# Mutating a helical minibinder against an IS200-like transposase domain

The site on this target, a transposase IS200-like domain-containing protein from Bacteroidota, mixes two kinds of chemistry. Aromatic and aliphatic side chains lie among acids and bases on its helices and strands, so a binder has to cover nonpolar surface while leaving the neighbouring charges either paired or wet.

Target sequence: MSDHYRQQYRIPSARANWWDYRNEAAYFITICTAGKTHYFGTVRNRNMYLSKLGEIAKHEWLRTPMMRRDMHITLDEYIIMPNHFHAIIVIGENSFNSLLKQQQGDRRDAMPCVSRNERHNKRDAKHCVSTTFQSASAQNDEGGANRFGPQQKNLPSIIRGFKSSVTRRARQTQPDFAWQPRYYDHIIRDNNDWMRIREYIQNNPAQWGQTDDDDHNETPPRV

Starting binder: SLWAQLRARLEANQDVRVAMHLVELAYARGDISRGEFRRRMRRLRRIREAVRRSIRRFLKENDQ

Predicted starting complex, target first:
């Protein structure tokens, strides 16, 4: 009974566990403020009106491609809502993921980083990342801070940097500003998924109040 | 390539949004009148909508 019950309620997602967020892809993200606090402004008559903190979030988001030119970032639709932020961000081909693509096509698995001779029974679908940028092109001015933490060139590092910059600037006038500790992400699967998510973002102000601020990034678009 | 064509459209969208942001800053600084601000923003909103439609059409037509 307990085994059947657990199997029915808990199915692990193999894809989410194996995705390397350095990969070329379009990513849908949602980031919420702490406590559902309406730091970023108000919606009135189906239109979003940004506060000063909302303007800070907009400015920092728009700067992302310039601040990370080595990641080949392109921004698609985004929206700043009173208590959350939605966006589509595209990571293009760059030096941090181009070698990863070659290794995925190479039967030899040129990335036997941890298990060169031990990968006998499984392909590590986690995209072995032997080409972490620090090894070959450590010419990034990351200096010797954290080699893999804040210096990683992946989606989590982009979001962490964005949240940090907004927090620092917002707290100059709003000392209690905080983000929720995590964020939601969804890897856009195909063009239909992409179009549906773009429309969801574009219509967010018009839908405010129907879903309320309880849209805790758990209501991503569905196919 | 199709990816390059999509990226060009996405960059146009980003350029329009940056242009709108710059107009907002110019108005806030007093560099342009309210009338000029409204005119520029109206034009940029139309361009933004055209770019949004172009991206949607591109995605629909190239769903491969």
């Amino acid at each position: 009974m307990s085994d059947h019950y657990r199997q029915q309620y808990r199915i692990p997602s193999a894809r989410a566990n194996w995705w390397d967020y350095r990969n070329e892809a379009a990513y849908f993200i949602t980031i919420c403020t702490a406590g559902k606090t309406h730091y970023f402004g108000t919606v009135r008559n189906r239109n979003m009106y940004l506060s000063k903190l909302g303007e800070i979030a907009k400015h920092e988001w728009l700067r992302t491609p310039m601040m990370r030119r080595d990641m080949h970032i392109t921004l698609d639709e985004y929206i700043i809502m009173p208590n959350h932020f939605h966006a589509i961000i595209v990571i293009g081909e760059n030096s941090f993921n181009s070698l990863l693509k070659q290794q995925q096509g190479d039967r030899r698995d040129a990335m036997p980083c941890v298990s060169r001779n031990e990968r006998h029974n499984k392909r590590d679908a986690k995209h072995c990342v032997s080409t972490t940028f620090q090894s070959a092109s450590a010419q990034n001015d990351e200096g010797g801070a954290n080699r893999f933490g804040p210096q990683q060139k992946n989606l989590p590092s982009i979001i962490r940097g964005f949240k940090s910059s907004v927090t620092r600037r917002a707290r100059q006038t709003q000392p209690d500003f905080a983000w929720q500790p995590r964020y939601y992400d969804h890897i856009i699967r195909d063009n239909n998924d992409w179009m549906r998510i773009r429309e969801y973002i574009q219509n967010n102000p018009a839908q405010w109040g129907q879903t309320d601020d309880d849209d805790h990034n758990e209501t991503p678009p569905r196919v | 390539s199709l990816w390059a064509q999509l990226r060009a459209r996405l960059e146009a969208n980003q350029d329009v949004r940056v242009a709108m942001h710059l107009v907002e800053l110019a108005y806030a600084r007093g560099d342009i009148s309210r009338g000029e601000f409204r005119r520029r923003m109206r034009r940029l909103r139309r361009i933004r909508e055209a770019v949004r439609r172009s991206i949607r059409r591109f995605l629909k037509e190239n769903d491969q």

The binder has 64 residues and two helices. Each variant is made from, and compared with, the best design so far, called the parent. All structures and effects on binding are computed estimates, not measurements.

1. With Arg43Lys applied, predicted binding to the target is maintained. This position on the binder's second helix makes no lasting contact with either side chain, and the swap conserves the positive charge. The starting design remains the parent.

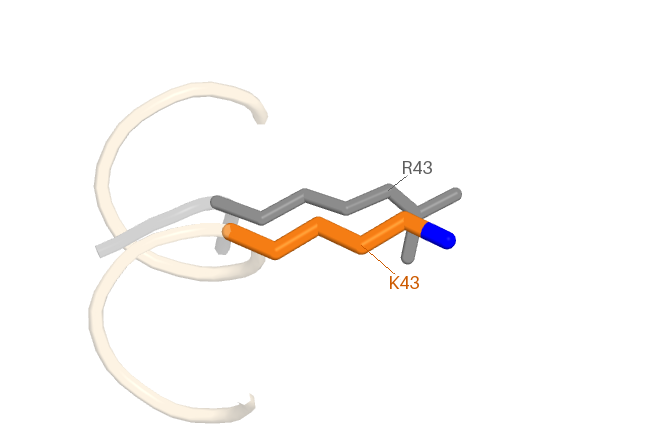
Arg43Lys, with the old side chain gray and the new one orange; target residues, blue in these close-ups, are too distant to appear here. Each close-up shows one of several predicted models, with close polar atoms joined by dashes; the text goes by what most predictions agree on, which may be fewer bonds.

2. Bearing Ile55Leu, the binder is predicted to bind less strongly, and the mutation is dropped. Both isomers rest against target Arg198 from the second helix, but binder Trp3 loses its contact with target Val90. Moving the side-chain branch may shift how the helices sit on the target.

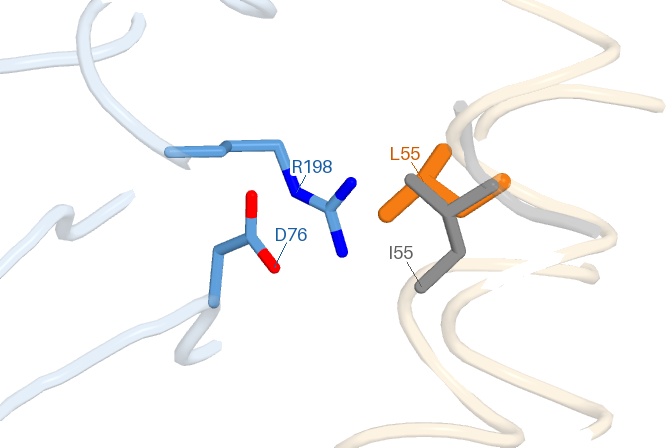
Ile55Leu beside target Asp76 and Arg198.

3. If the parent is mutated by Leu59Val, it is expected to bind far less strongly, so leucine stays. Near the end of the second helix, Leu59 nestles against target Asn191, Trp194 and Met195, and its backbone hydrogen-bonds to Asn191. The variant cannot be placed reliably on the target, perhaps because the shorter, β-branched valine fills this patch poorly.

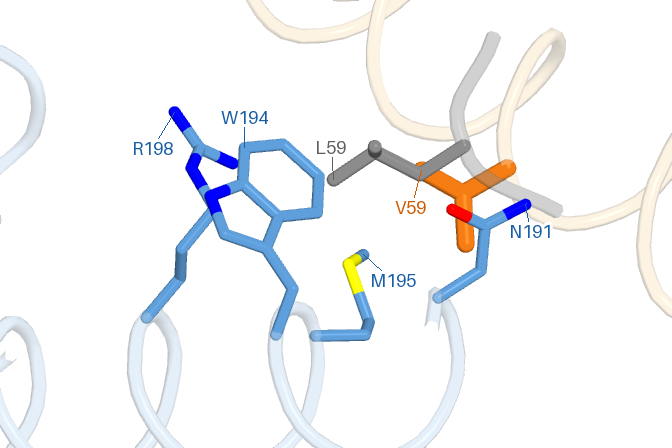
Leu59Val with target Asn191, Trp194, Met195 and Arg198.

4. With Arg7Leu applied, modelled binding is reduced, and the parent stands. Arg7, on the first helix, lies along target His72, whereas leucine only grazes target Val90. This edge of the site may suit a long, charged side chain better than a compact hydrophobic one, and a new contact between binder Trp3 and target Pro112 does not compensate.

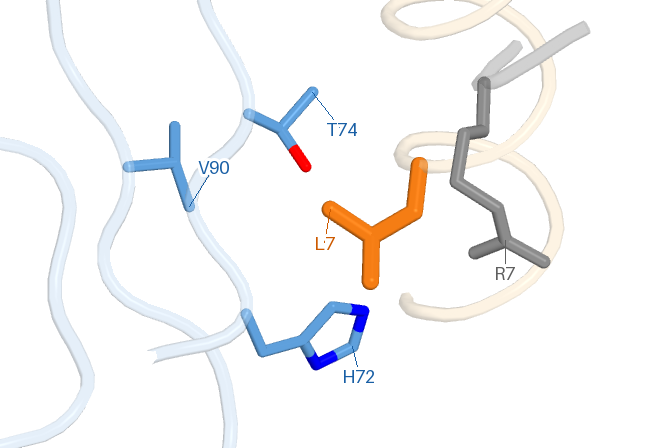
Arg7Leu near target His72, Thr74 and Val90.

5. Bearing Leu10Gly, the binder has a far weaker predicted affinity, and the variant is discarded. Leu10 reaches from the first helix to target Thr74, Asp76 and Trp194, and without it no dependable complex emerges. Glycine removes the nonpolar bulk and also tends to loosen helices, and either effect could contribute.

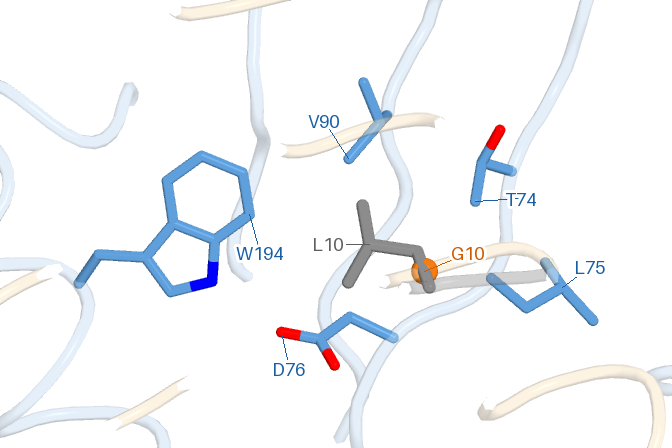
Leu10Gly among target Thr74, Leu75, Asp76, Val90 and Trp194.

6. If the parent takes Gln14Trp + His21Thr, it is expected to bind far less strongly, so neither is kept. On the first helix, Gln14 hydrogen-bonds to the backbone of target Leu75, while His21 touches target Lys58 and Leu62 and hydrogen-bonds to His59. The variant has no well-defined binding mode. Tryptophan may be too bulky or threonine too short, but their effects cannot be separated.

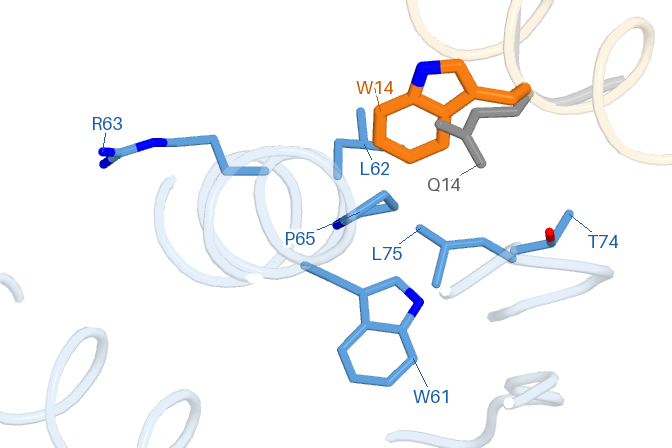
Gln14Trp, laid onto the parent's pose, near target Leu62, Pro65, Thr74 and Leu75.

7. With Leu59Lys applied, computed binding is greatly reduced, and the parent is unchanged. As with valine, the binder's position on the target becomes uncertain. Lysine is long enough to reach target Trp194 and Met195, but probably pays heavily for bringing a charge to their nonpolar surface.

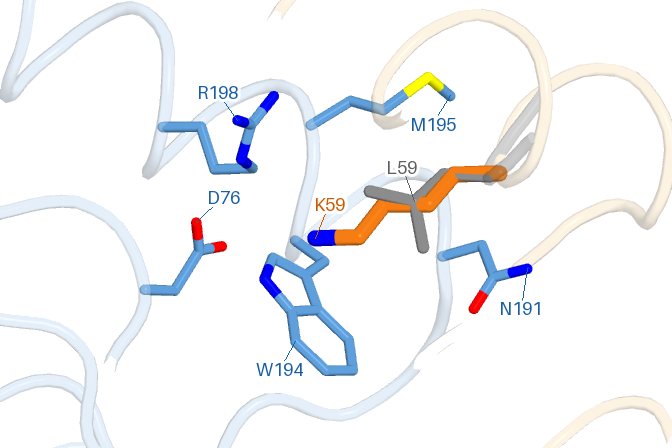
Leu59Lys, laid onto the parent's pose, with target Asn191, Trp194, Met195 and Arg198.

8. Bearing Leu25Gln, the binder is predicted to bind more strongly, and this variant becomes the parent. Neither side chain at this first-helix position touches the target consistently, and binder His21 loses its hydrogen bond to target His59. The contacts therefore do not explain the gain.

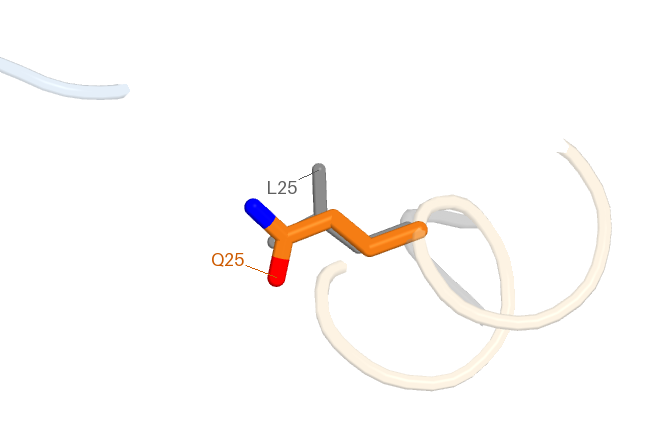
Leu25Gln, with no target residue near enough to draw.

9. If the new parent is mutated by Arg42Ser, it is expected to bind about as strongly, and the mutation is not adopted. Neither residue engages the target steadily from this part of the second helix. Elsewhere, a contact between binder Trp3 and target Met111 disappears at no evident cost.

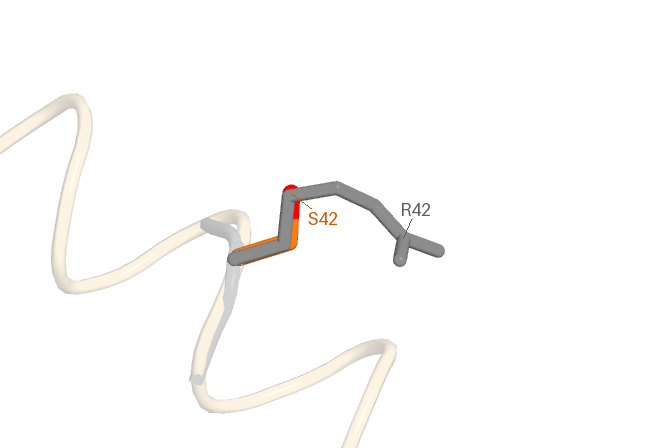
Arg42Ser, with the parent laid onto the variant's pose and no target residue in range.

10. With Leu59Ile applied, predicted binding falls sharply, so Leu59 is retained. Isoleucine matches leucine in size and hydrophobicity, yet gives no trustworthy bound arrangement. Together with valine and lysine, this suggests that the patch at target Trp194 and Met195 needs leucine's shape as well as its nonpolar character. β-Branching may also weaken the end of the helix.

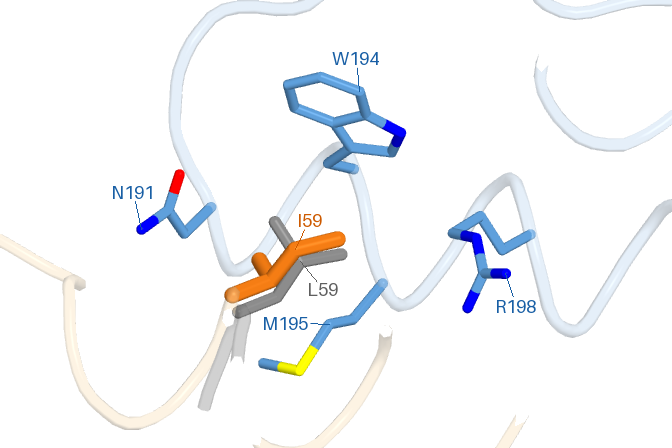
Leu59Ile with target Asn191, Trp194, Met195 and Arg198.

11. Bearing Leu6Phe + Gln64Arg, the binder is modelled as binding less strongly, and both mutations are dropped. Phenylalanine on the first helix meets target Trp194 as leucine does, gaining no new partner. At the binder's C-terminus, Gln64 touches target Cys113, while arginine finds no stable contact. Either mutation could be responsible.

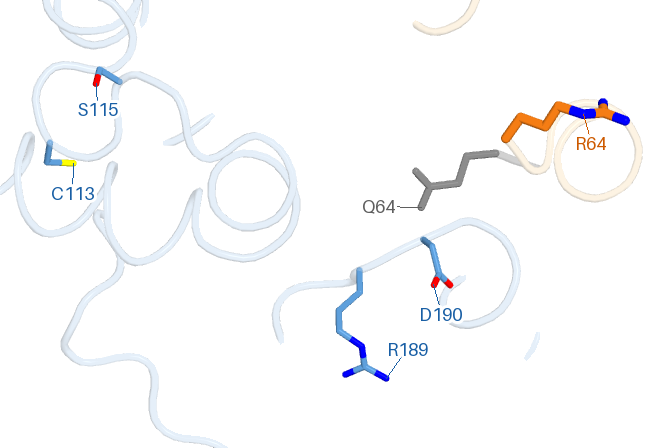
Gln64Arg near target Cys113, Ser115, Arg189 and Asp190.

12. If the parent takes Arg17Leu + Asp63Asn, it is expected to bind more strongly, and both are carried forward. On the first helix, Arg17 forms a salt bridge with target Glu77, hydrogen-bonds to the Asp76 backbone and touches Tyr78. Leucine gives up the polar bonds and settles against target Leu62 and Tyr78. In the binder's tail, Asn63 keeps aspartate's contact with target Asn191 and its hydrogen bond to Asn192. Binder Trp3 also gains target Trp194, and binder Gln14 gains target Pro65 and Thr74, while binder Arg52 leaves target Gln202. Better nonpolar burial is a plausible cause, though neither mutation is tested alone.

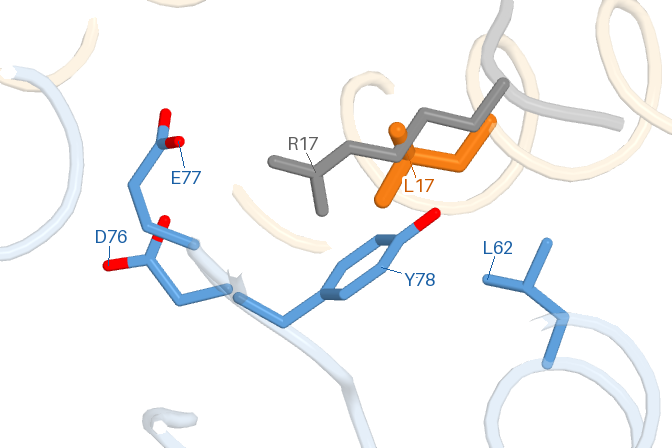
Arg17Leu with target Leu62, Asp76, Glu77 and Tyr78.

13. With Leu6Arg + Arg7Lys applied, computed binding is roughly maintained, and the parent stays. Arg6 still leans on target Trp194, probably through its aliphatic stem. Lys7 loses arginine's salt bridge to target Glu24, and binder Trp3 and Gln14 shed some contacts. That bridge appears dispensable here, at least when position 7 stays basic and Arg6 is added.

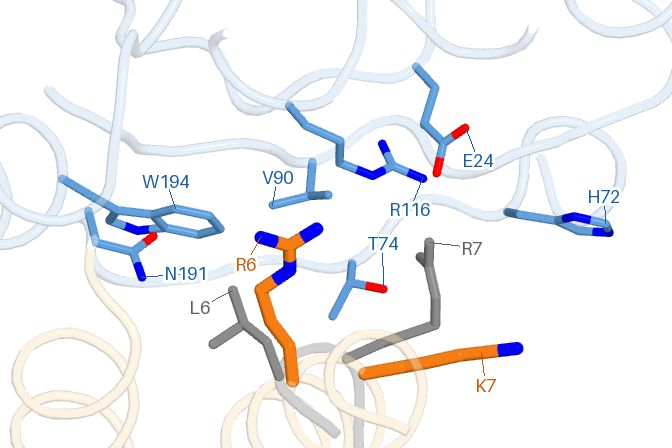
Leu6Arg + Arg7Lys near target Glu24, His72, Thr74 and Trp194.

14. Bearing Ile55Arg, the binder is predicted to bind far less strongly, and isoleucine is kept. Arginine gains a salt bridge to target Asp76, but sets its charge beside target Arg198, which isoleucine contacts without repulsion. Binder Trp3 also loses target Val90. Since even leucine is disfavored here, poor fit probably compounds the electrostatic penalty.

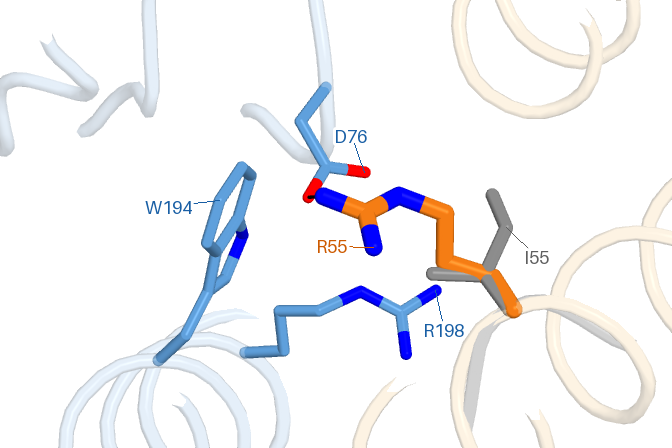
Ile55Arg with target Asp76, Trp194 and Arg198.

15. If the parent is mutated by Leu22Glu, it is expected to bind about as strongly, and the mutation is left out. This first-helix position has no persistent target partner before or after, which may be why it tolerates a new charge.

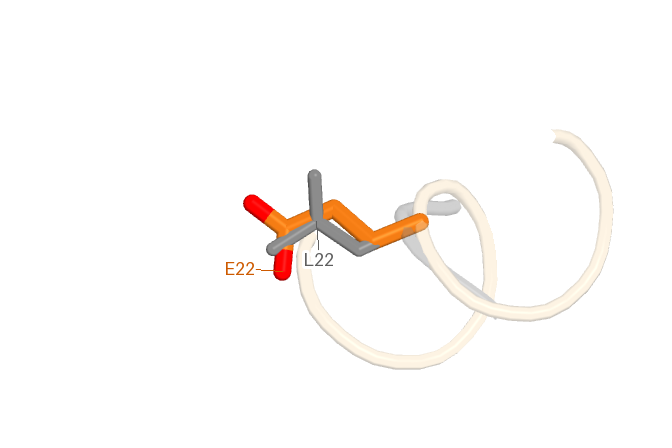
Leu22Glu, with no target residue close enough to show.

16. With Arg7Thr + Glu24Tyr applied, modelled binding is reduced, and the parent stands. Thr7 loses the salt bridge to target Glu24 and only brushes target His72 and Thr74. Further along the first helix, the binder's own Glu24 pairs with target Lys58 while lying close to the like-charged Glu55. Tyrosine contacts Glu55 without that repulsion but forfeits the pairing. The lost charge interactions may outweigh a new contact between binder Leu10 and target Val90, though each mutation's share is unknown.

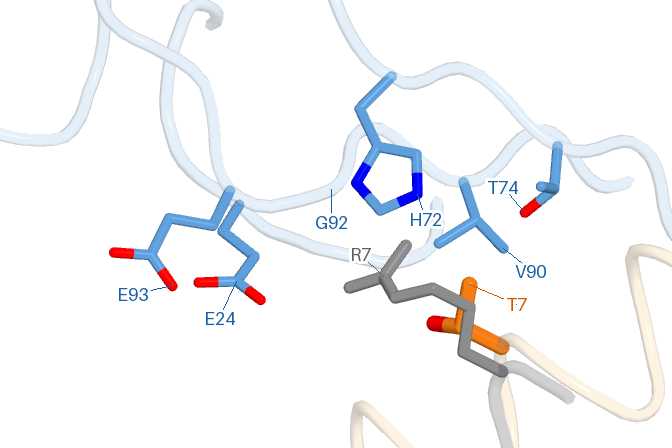
Arg7Thr near target Glu24, His72, Thr74 and Val90.

17. Bearing Asn13Phe, the binder is predicted to bind more strongly, and the mutation is kept. Asn13, on the first helix, hydrogen-bonds to the backbone of target Leu75, whereas phenylalanine lies across target Asp76 and Glu77. Binder Gln14 shifts from target Thr74 to Leu75, and binder Arg52 and Arg56 pick up target Gln202 and Met195, respectively. The ring probably covers the carbon portions of the acidic residues and may help seat both helices.

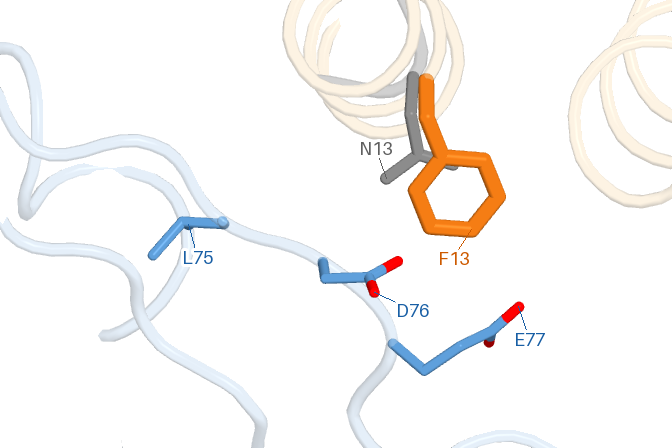
Asn13Phe with target Leu75, Asp76 and Glu77.

The best design carries Asn13Phe + Arg17Leu + Leu25Gln + Asp63Asn. Its predicted binding is far better than that of the starting design, and its interface is modelled with confidence. In this complex, binder His21 and Gln25 both hydrogen-bond to target His59, although Gln25 shows no such bond when first introduced.

Final binder: SLWAQLRARLEAFQDVLVAMHLVEQAYARGDISRGEFRRRMRRLRRIREAVRRSIRRFLKENNQ

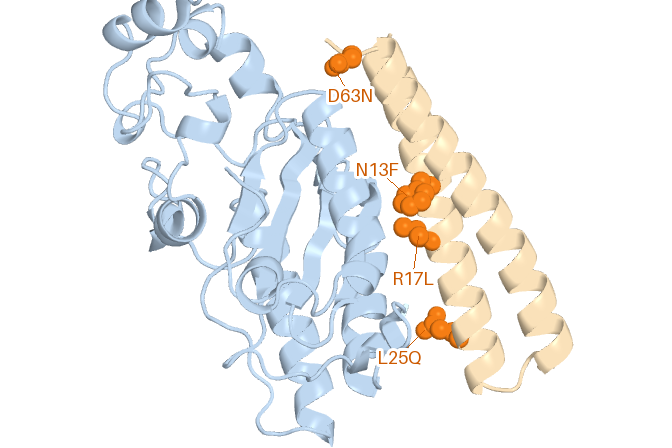
The final complex, with the target pale blue, the binder pale orange and the side chains that differ from the start as orange spheres.

The predictions favor a binder with a closely fitted nonpolar core: Leu59 against target Trp194 and Met195, Leu10 against target Asp76 and Trp194, and Ile55 against target Arg198. They also favor extending this surface with Phe13 over target Asp76 and Glu77, and with Leu17, tested only alongside Asn63, against target Leu62 and Tyr78.

Around the core, the favored design keeps hydrogen-bonding side chains at binder positions 14, 21, 25 and 63 and a long basic residue at 7. Binder Glu24, Arg52 and Arg56 pair with target Lys58, Glu77 and Glu199, respectively, though none of these pairs is tested alone. Binder positions 22, 42 and 43 tolerate the mutations tried. The changes to avoid, by these predictions, are β-branching or lysine at 59, glycine at 10, leucine or arginine at 55, leucine at 7, and tryptophan at 14 combined with threonine at 21.